Side-chain changes in a minibinder against a Nostocales Gp37 family protein

The target is a Gp37 family protein from Nostocales, and the sequence used may represent a single domain of it. The site combines strand residues, several of them hydrophobic, with neighboring loops that carry both positive and negative charges.

Target sequence: MLTQIKSAIALHLQPLSDRAKIIADDTDGEAGSKSQVRADYTIRIGYGSTTFTPPSTTETVGLQQGDRTFQISIEVKDFRNEDKTVQLLEDVENLLMGFHPCVKGVIGEIYLESDRFMKSDQGIYFYIVNVSVPCIIVKR

The starting design is a 72-residue minibinder with an N-terminal loop and three helices.

Starting sequence: GVRLLPYPPDADDEHDAIEYAAGVAMYNGARTIPEIEEVLEEFKRENPDYPDYPKIVKAFRVALAWLRRLAQ

In silico complex, binder last:
């Protein structure tokens, strides 16, 4: 489920692929990225956390809702163009808000939780967008 | 009406059927067995000609049977 959701998010962000390199897992860049984008911007999709809602009754102890948070990292190598950075951030938010991933176990639309500037490191600036995905969890 | 998930159930896979039917129910706000039953009845009432109708109804029956077994 988690890997499939990350992939679905990356696919949904592909309208931005001419402006940013999009990475859904540790090996995307190694395993087969043929992107020709010179990467002043990299969008990286990571898992954050899950908040589980307790079962409503003892009759449904095998079922829970899990709201799964994903961290969309926007990595900026050339900070000189703040307007392009802000626009990319807003475009990521606009694409993801209300998107329903076609992944088994997802039971609703993505909603935005937060965005923030995270850090700078060796001339790279990091911005984070946290999004949440409502999921069902079924006991096996 | 009942909002469906953007994919059909695999009604021949018990876990997939449970995940789909309970998922549809929860997507529509159901959290108890009686509420899940009501989602199924509303679906049947409003969608008799839906393309995957038999698979969806079967998935709900599988999910409800499973939930009742767990409650014992």
């Amino acid at each position: 489920m988690l890997t499939q959701i990350k992939s679905a998010i990356a696919l949904h962000l592909q309208p931005l692929s001419d402006r940013a390199k999009i990475i859904a897992d540790d090996t995307d860049g190694e395993a087969g990225s043929k992107s020709q984008v010179r990467a002043d911007y990299t969008i990286r999709i990571g898992y954050g956390s899950t908040t589980f809602t307790p079962p409503s009754t003892t009759e449904t102890v095998g079922l829970q809702q899990g709201d799964r948070t994903f961290q969309i990292s926007i990595e900026v190598k050339d900070f000189r163009n703040e307007d392009k950075t802000v626009q990319l951030l807003e475009d990521v938010e606009n694409l993801l808000m209300g998107f329903h991933p076609c992944v088994k176990g997802v039971i609703g639309e993505i909603y935005l939780e937060s965005d923030r500037f995270m850090k700078s490191d060796q001339g790279i600036y990091f911005y984070i967008v946290n999004v949440s995905v409502p999921c069902i969890i079924v006991k096996r | 009406g009942v909002r469906l998930l953007p994919y059909p159930p695999d009604a021949d896979d018990e876990h997939d059927a449970i995940e789909y039917a309970a998922g549809v129910a929860m997507y529509n706000g159901a959290r108890t067995i009686p509420e899940i039953e009501e989602v199924l009845e509303e679906f049947k009432r409003e969608n008799p000609d839906y393309p995957d109708y038999p698979k969806i109804v079967k998935a709900f029956r599988v999910a409800l049977a499973w939930l009742r077994r767990l409650a014992q």

On the target, the strands contribute Leu63 to Gln65, Ile136 and Val138. The loops contribute chiefly Ser56 to Gly62, His100 to Glu109, Lys139 and Arg140.

All structures and outcomes here come from computation, not from measurement. Each trial modifies the best design so far, called the reference, and is compared with it. Changes always refer to binder positions.

Trial 1. Y7K and R31E alter two binder loop residues. Tyr7 lies against target Cys102, Val103 and Lys104 and hydrogen-bonds to the Gly105 backbone, while Arg31 hydrogen-bonds to target Gln65. Once these changes are introduced, the design is predicted to become a much weaker binder, and the starting design remains the reference. No reliable pose emerges. Replacing an aromatic ring with a positive charge near target Lys104 may be costly, but so may the charge reversal at position 31.

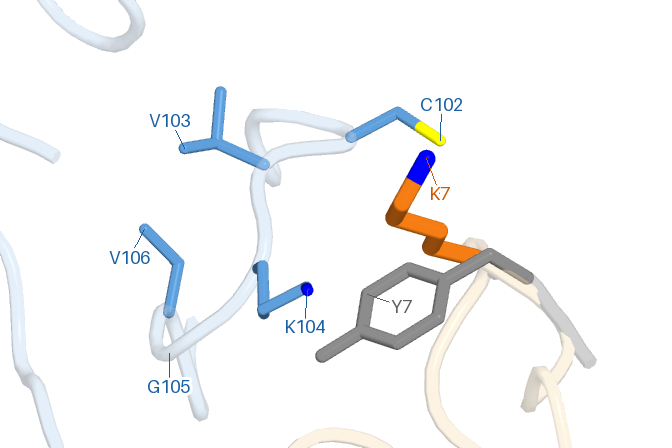
Y7K beside target Cys102 to Val106, with the old side chain gray, the new one orange and target residues blue. Throughout, dashed lines are the polar contacts of just the one model drawn; some don't hold up in repeat predictions, and the text doesn't count them.

Trial 2. R3H and R31M replace two loop arginines of the binder. Arg3 forms a salt bridge with target Glu109, and Arg31 bonds to target Gln65. The pair is computed to be strongly unfavorable for binding and is discarded. The complex cannot be modelled with confidence. Histidine is shorter and mostly uncharged, and methionine lacks arginine's hydrogen-bond donors, so either polar link could be lost.

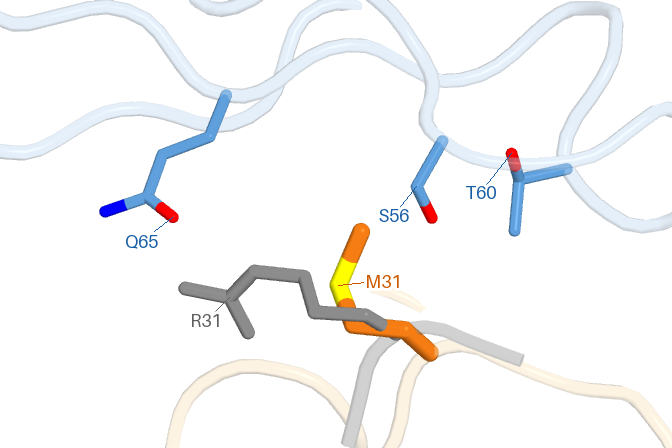
R31M with target Ser56, Thr60 and Gln65.

Trial 3. I33V shortens a residue in binder helix 2 that rests against target Glu59. The change weakens predicted binding and is not kept. Val33 only grazes Glu59. Since valine retains isoleucine's branching and hydrophobicity but has one carbon fewer, the likely cause is insufficient reach to the target loop.

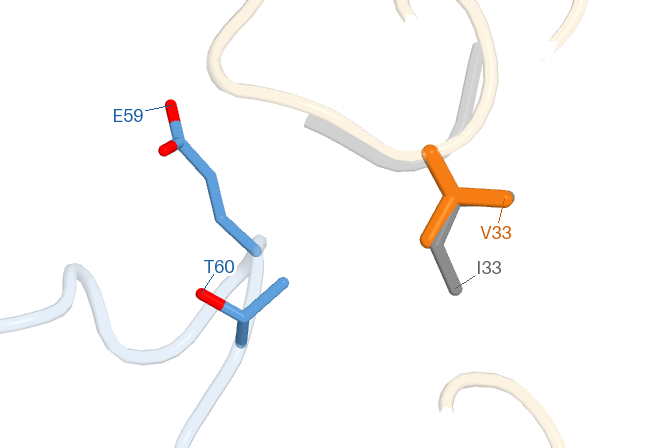
I33V with target Glu59 and Thr60.

Trial 4. R3L, R31K and L70W are made together. Binder Arg3 pairs with target Glu109, Arg31 bonds to Gln65, and Leu70, in helix 3, just brushes Gly62. Relative to the reference, the variant is predicted to bind far worse and is dropped. Leu3 has no persistent target contact, Lys31 contacts Ser56 through packing and a backbone hydrogen bond in place of the bond to Gln65, and Trp70 meets Val61 and Lys139. Elsewhere, binder Glu19 gains target Lys104 and Met26 gains Leu63, but Tyr27 loses its bond to Glu109 and Trp66 loses Lys139. The added packing may not compensate for the lost polar links, although no single change can be blamed.

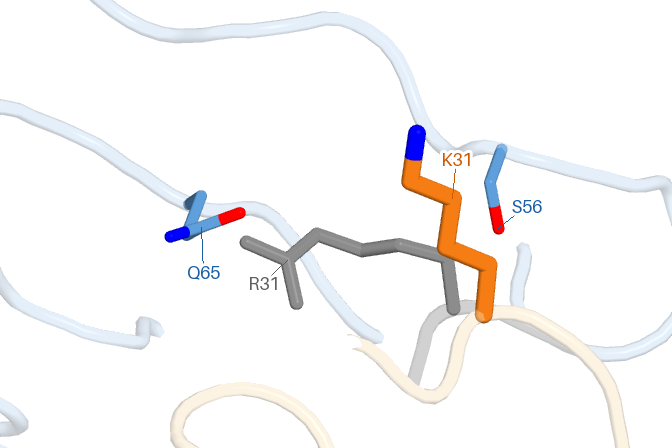
R31K with target Ser56 and Gln65.

Trial 5. M26Y alters a residue in binder helix 1 that contacts target Gln65 and Ile136. With tyrosine here, the design becomes a tighter binder in the prediction and is the new reference. Tyr26 keeps both contacts and adds target Leu63. Binder Ala22 also gains Ile136, and Leu67 gains Thr60. A broad, rigid ring probably covers this largely hydrophobic strand surface better than a flexible methionine does.

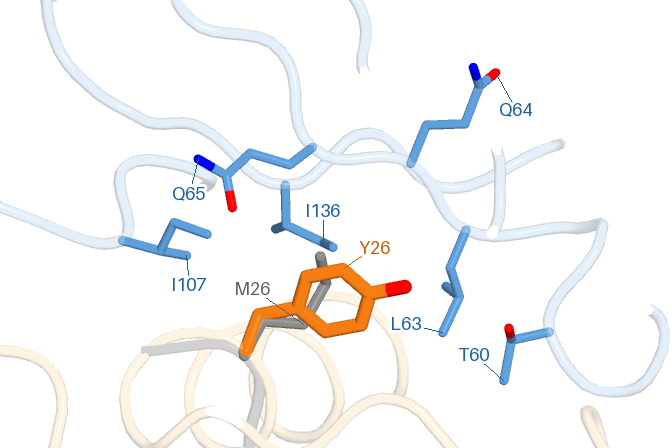
M26Y among target Thr60, Leu63, Gln64, Gln65, Ile107 and Ile136.

Trial 6. Y27P changes the next residue of helix 1. Binder Tyr27 lies on target His100, Ile107 and Gly108 and hydrogen-bonds to Glu109. The change is predicted to be highly unfavorable for binding and is rejected. Pro27 retains only Ile107. The binder's N-terminal loop also shifts: Pro6 loses target His100 and Tyr7 loses Cys102 and Val103, while Pro8 and Asp10 meet Lys104. Proline cannot hydrogen-bond to Glu109 and, lacking a backbone NH, may also distort the helix.

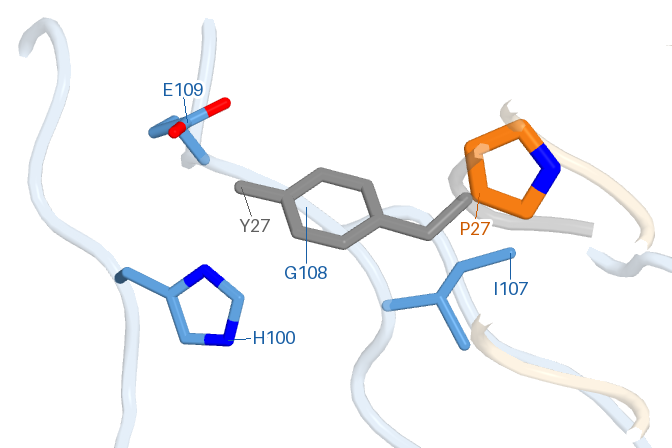
Y27P with target His100, Ile107, Gly108 and Glu109.

Trial 7. Y27R is combined with L40V. Binder Tyr27 contacts target His100, Ile107, Gly108 and Glu109, whereas Leu40, in helix 2, makes no lasting contact with the target. The pair improves modelled binding, and both changes enter the reference. Arg27 forms a salt bridge with Glu109 and a hydrogen bond to the Ile107 backbone, while Val40 stays off the interface. Arginine's charged, multiple-donor tip plausibly suits an acid lying near an available backbone carbonyl, but this trial alone does not separate the two changes.

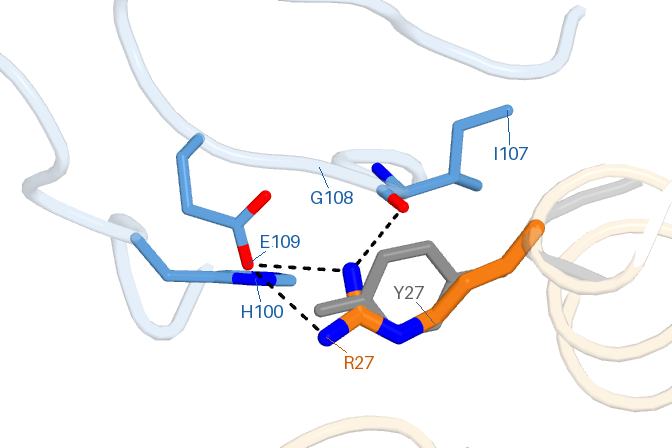
Y27R with target His100, Ile107, Gly108 and Glu109.

Trial 8. Y7E, H15E and W66H affect the binder's N-terminal loop, helix 1 and helix 3. Tyr7 contacts target Cys102 to Gly105, His15 packs and hydrogen-bonds with Val138 and Arg140, and Trp66 covers Gly62, Leu63 and Val138. The variant is expected to bind much worse than the reference and is set aside. Glu7 keeps only Cys102, Glu15 forms a salt bridge with Arg140, and His66 touches Arg140 and bonds to the Lys139 backbone. Binder Asp13 and Glu19 gain salt bridges to target Lys104 and Arg140, respectively, but Glu19 leaves Gly105 and Val138, and Ala22 leaves Ile136. The new ion pairs, probably exposed to solvent, appear to be a poor exchange for the lost packing.

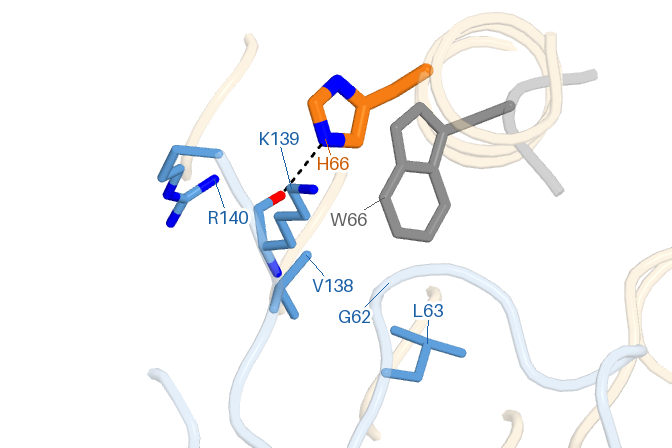
W66H with target Gly62, Leu63, Val138, Lys139 and Arg140.

Trial 9. G1S, P8A and P9F alter the binder's N-terminal loop, where none of the three original residues touches the target consistently. Once they are introduced, the design is computed to be a tighter binder, and all three are carried forward. Ser1 remains unengaged, Ala8 and Phe9 only skim target Lys104, and binder Ala22 loses Ile136. These contacts do not explain the gain. Removing two prolines may let the loop settle differently, but no individual change can be credited.

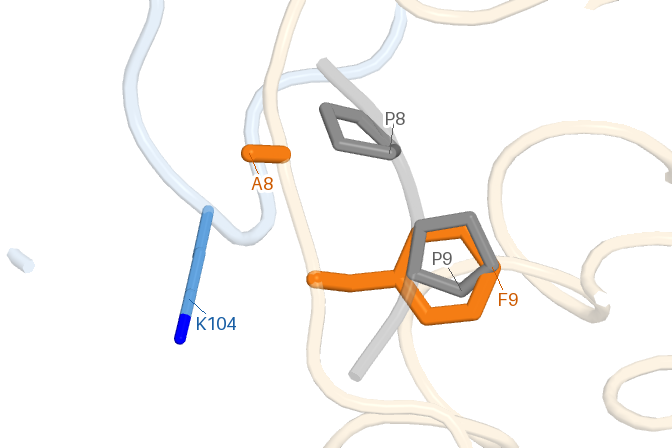
P8A and P9F near target Lys104.

Trial 10. P6R is paired with E19V. Binder Pro6, in the loop, rests on target His100, and Glu19, in helix 1, lies against Lys104, Gly105 and Val138. The combination is very unfavorable for predicted binding, so the reference stands. No dependable pose is obtained. Valine is shorter than glutamate, lacks its charge near Lys104 and is less suited to a helix, while arginine removes proline's constraint on the loop. Either could contribute.

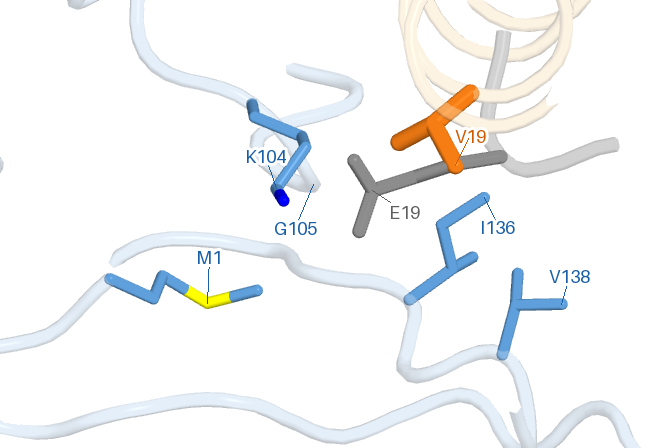
E19V with target Met1, Lys104, Gly105, Ile136 and Val138.

Trial 11. R27Y restores the original binder residue, replacing the arginine that bonds to the target Ile107 backbone and pairs with Glu109. The change greatly weakens predicted binding, and Arg27 is retained. Tyr27 again lies on His100, Ile107 and Gly108 and hydrogen-bonds to Glu109. Because Val40 is unchanged, this comparison isolates position 27 and supports arginine as the source of the gain in trial 7. The salt bridge and backbone bond seem to be worth more here than aromatic packing with a neutral hydrogen bond.

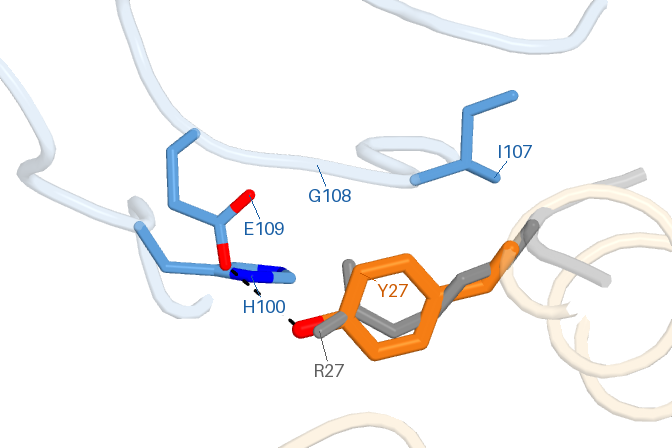
R27Y with target His100, Ile107, Gly108 and Glu109.

Trial 12. E19L, R27K and I33Y are introduced together. Binder Glu19 contacts target Lys104, Gly105 and Val138, Arg27 engages Ile107 and Glu109, and Ile33 rests on Glu59. Relative to the reference, the variant probably binds far worse according to the model, and it is not adopted. Its placement on the target is uncertain. Lysine keeps the charge at position 27 but may not span both of arginine's partners. The missing acid at 19 and the bulkier ring at 33 are equally possible causes.

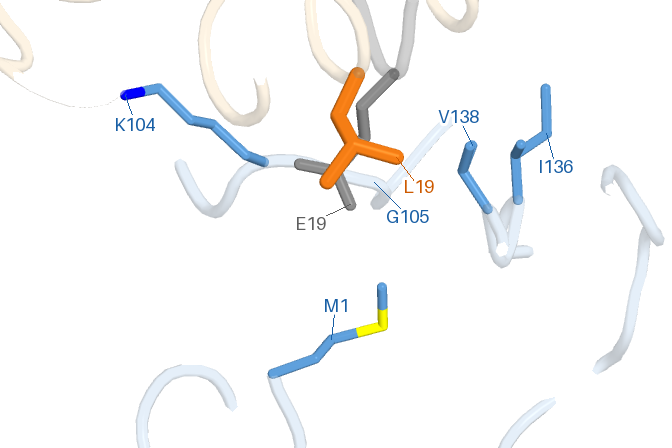
E19L with target Met1, Lys104, Gly105, Ile136 and Val138.

Trial 13. P6V and R31Q change two binder loop residues. Pro6 contacts target His100, and Arg31 now makes a backbone hydrogen bond with Ser56 as well as its bond to Gln65. With both changes, the design is predicted to become a much weaker binder and is discarded. No trustworthy pose is available. Glutamine can hydrogen-bond but is shorter than arginine and neutral, and valine cannot fix the backbone as proline does. Their effects cannot be separated.

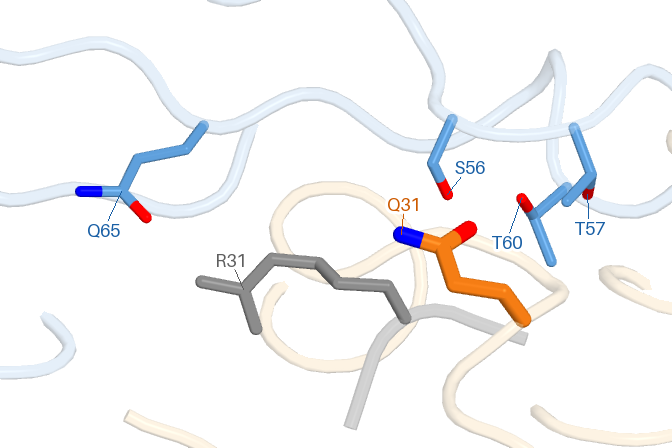
R31Q, laid onto the reference pose, with target Ser56, Thr57, Thr60 and Gln65.

Trial 14. R3W accompanies E19K. Binder Arg3 no longer holds a stable target contact in the reference, while Glu19 lies against target Lys104, Gly105 and Val138. The pair is modelled as strongly unfavorable for binding and is not kept. The prediction yields no convincing complex. Lysine would place a positive charge near target Lys104, which suggests repulsion, though an effect of tryptophan on the loop cannot be excluded.

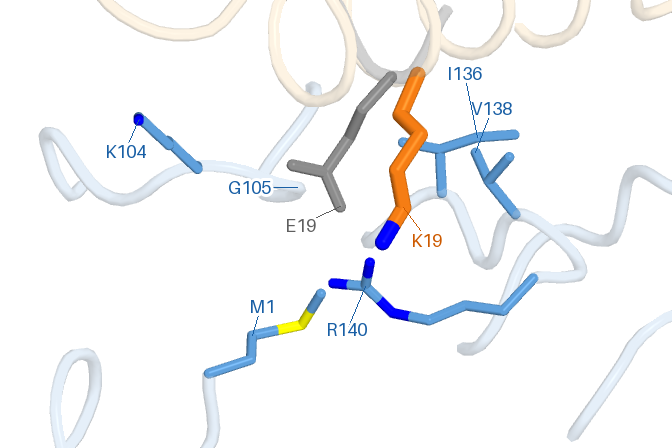
E19K, laid onto the reference pose, with target Met1, Lys104, Gly105, Ile136, Val138 and Arg140.

Trial 15. Y7F, E19R and R31K are combined. Binder Tyr7 now contacts target Val103 and Lys104, Glu19 contacts Lys104, Gly105 and Val138, and Arg31 bonds to Ser56 and Gln65. The changes sharply weaken computed binding, leaving the reference as it is. The pose is unreliable. Two changes are conservative, so charge reversal at 19 is a natural suspect. However, R31K also appears in trial 4, and removal of the Tyr7 hydroxyl is not tested alone.

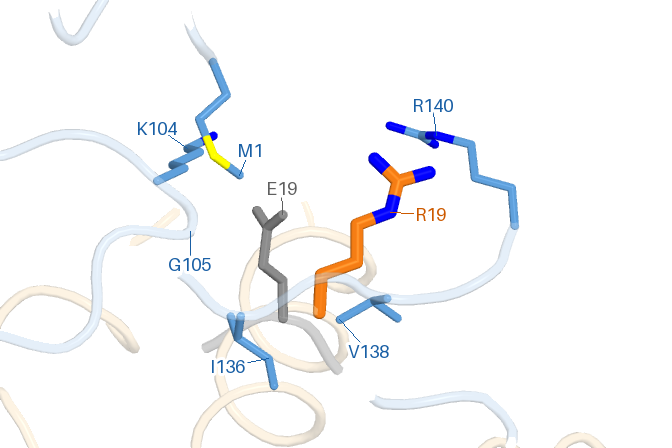
E19R, laid onto the reference pose, with target Met1, Lys104, Gly105, Ile136, Val138 and Arg140.

Trial 16. A22R and L67K alter binder helices 1 and 3. Ala22 sits on target Leu63, and Leu67 contacts Thr60 and Leu63. Relative to the reference, the variant is expected to bind far worse and is rejected. No binding mode is predicted with confidence. Both changes bring long, charged side chains to a hydrophobic contact, where burying them would probably be costly, and arginine may not fit the space left by alanine.

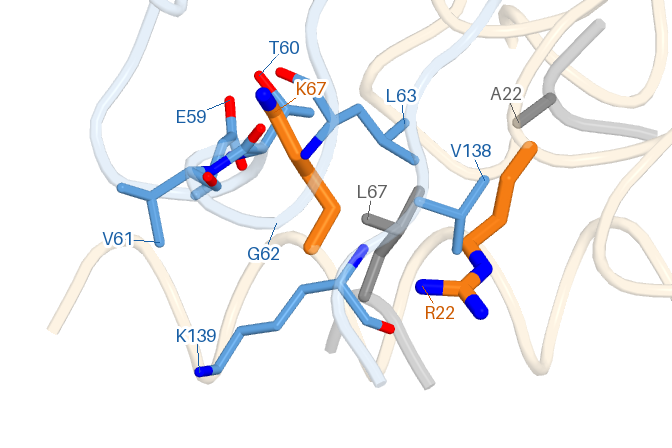
L67K and A22R, laid onto the reference pose, with target Glu59 to Leu63, Val138 and Lys139.

The best design overall is the one from trial 9, carrying G1S, P8A, P9F, M26Y, Y27R and L40V. It is predicted to bind far better than the starting design, and its interface is modelled with confidence.

Final sequence: SVRLLPYAFDADDEHDAIEYAAGVAYRNGARTIPEIEEVVEEFKRENPDYPDYPKIVKAFRVALAWLRRLAQ

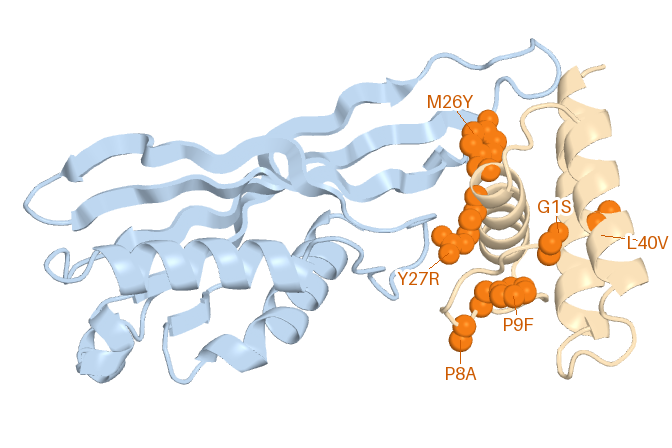
The final complex, with the target pale blue, the binder pale orange and side chains that differ from the start as orange spheres.

The predictions favor a binder that covers the hydrophobic strand surface of target Leu63, Ile136 and Val138 and adds well-placed polar contacts around it. Single changes give the clearest evidence. They favor tyrosine over methionine at binder position 26, arginine at 27 to engage target Glu109 and the Ile107 backbone, and isoleucine over valine at 33 to reach Glu59.

Other preferences are less certain because they rest on combined changes. Binder Ala22, Trp66 and Leu67 provide nonpolar packing around target Leu63, and His15 lies on Val138 and Arg140. Pro6 and Tyr7 hold the target loop from His100 to Lys104, Glu19 sits beside Lys104, and Arg31 bonds to Ser56 and Gln65. Every variant that replaces one of these is predicted to bind far worse. Binder Leu5 on target Ile107 and the salt bridge from Asp16 to Lys104 are also present but untested. The predictions argue against proline at position 27 and, more tentatively, against placing positive charge near target Lys104, bringing charges onto Leu63, or giving up aromatic packing for peripheral salt bridges.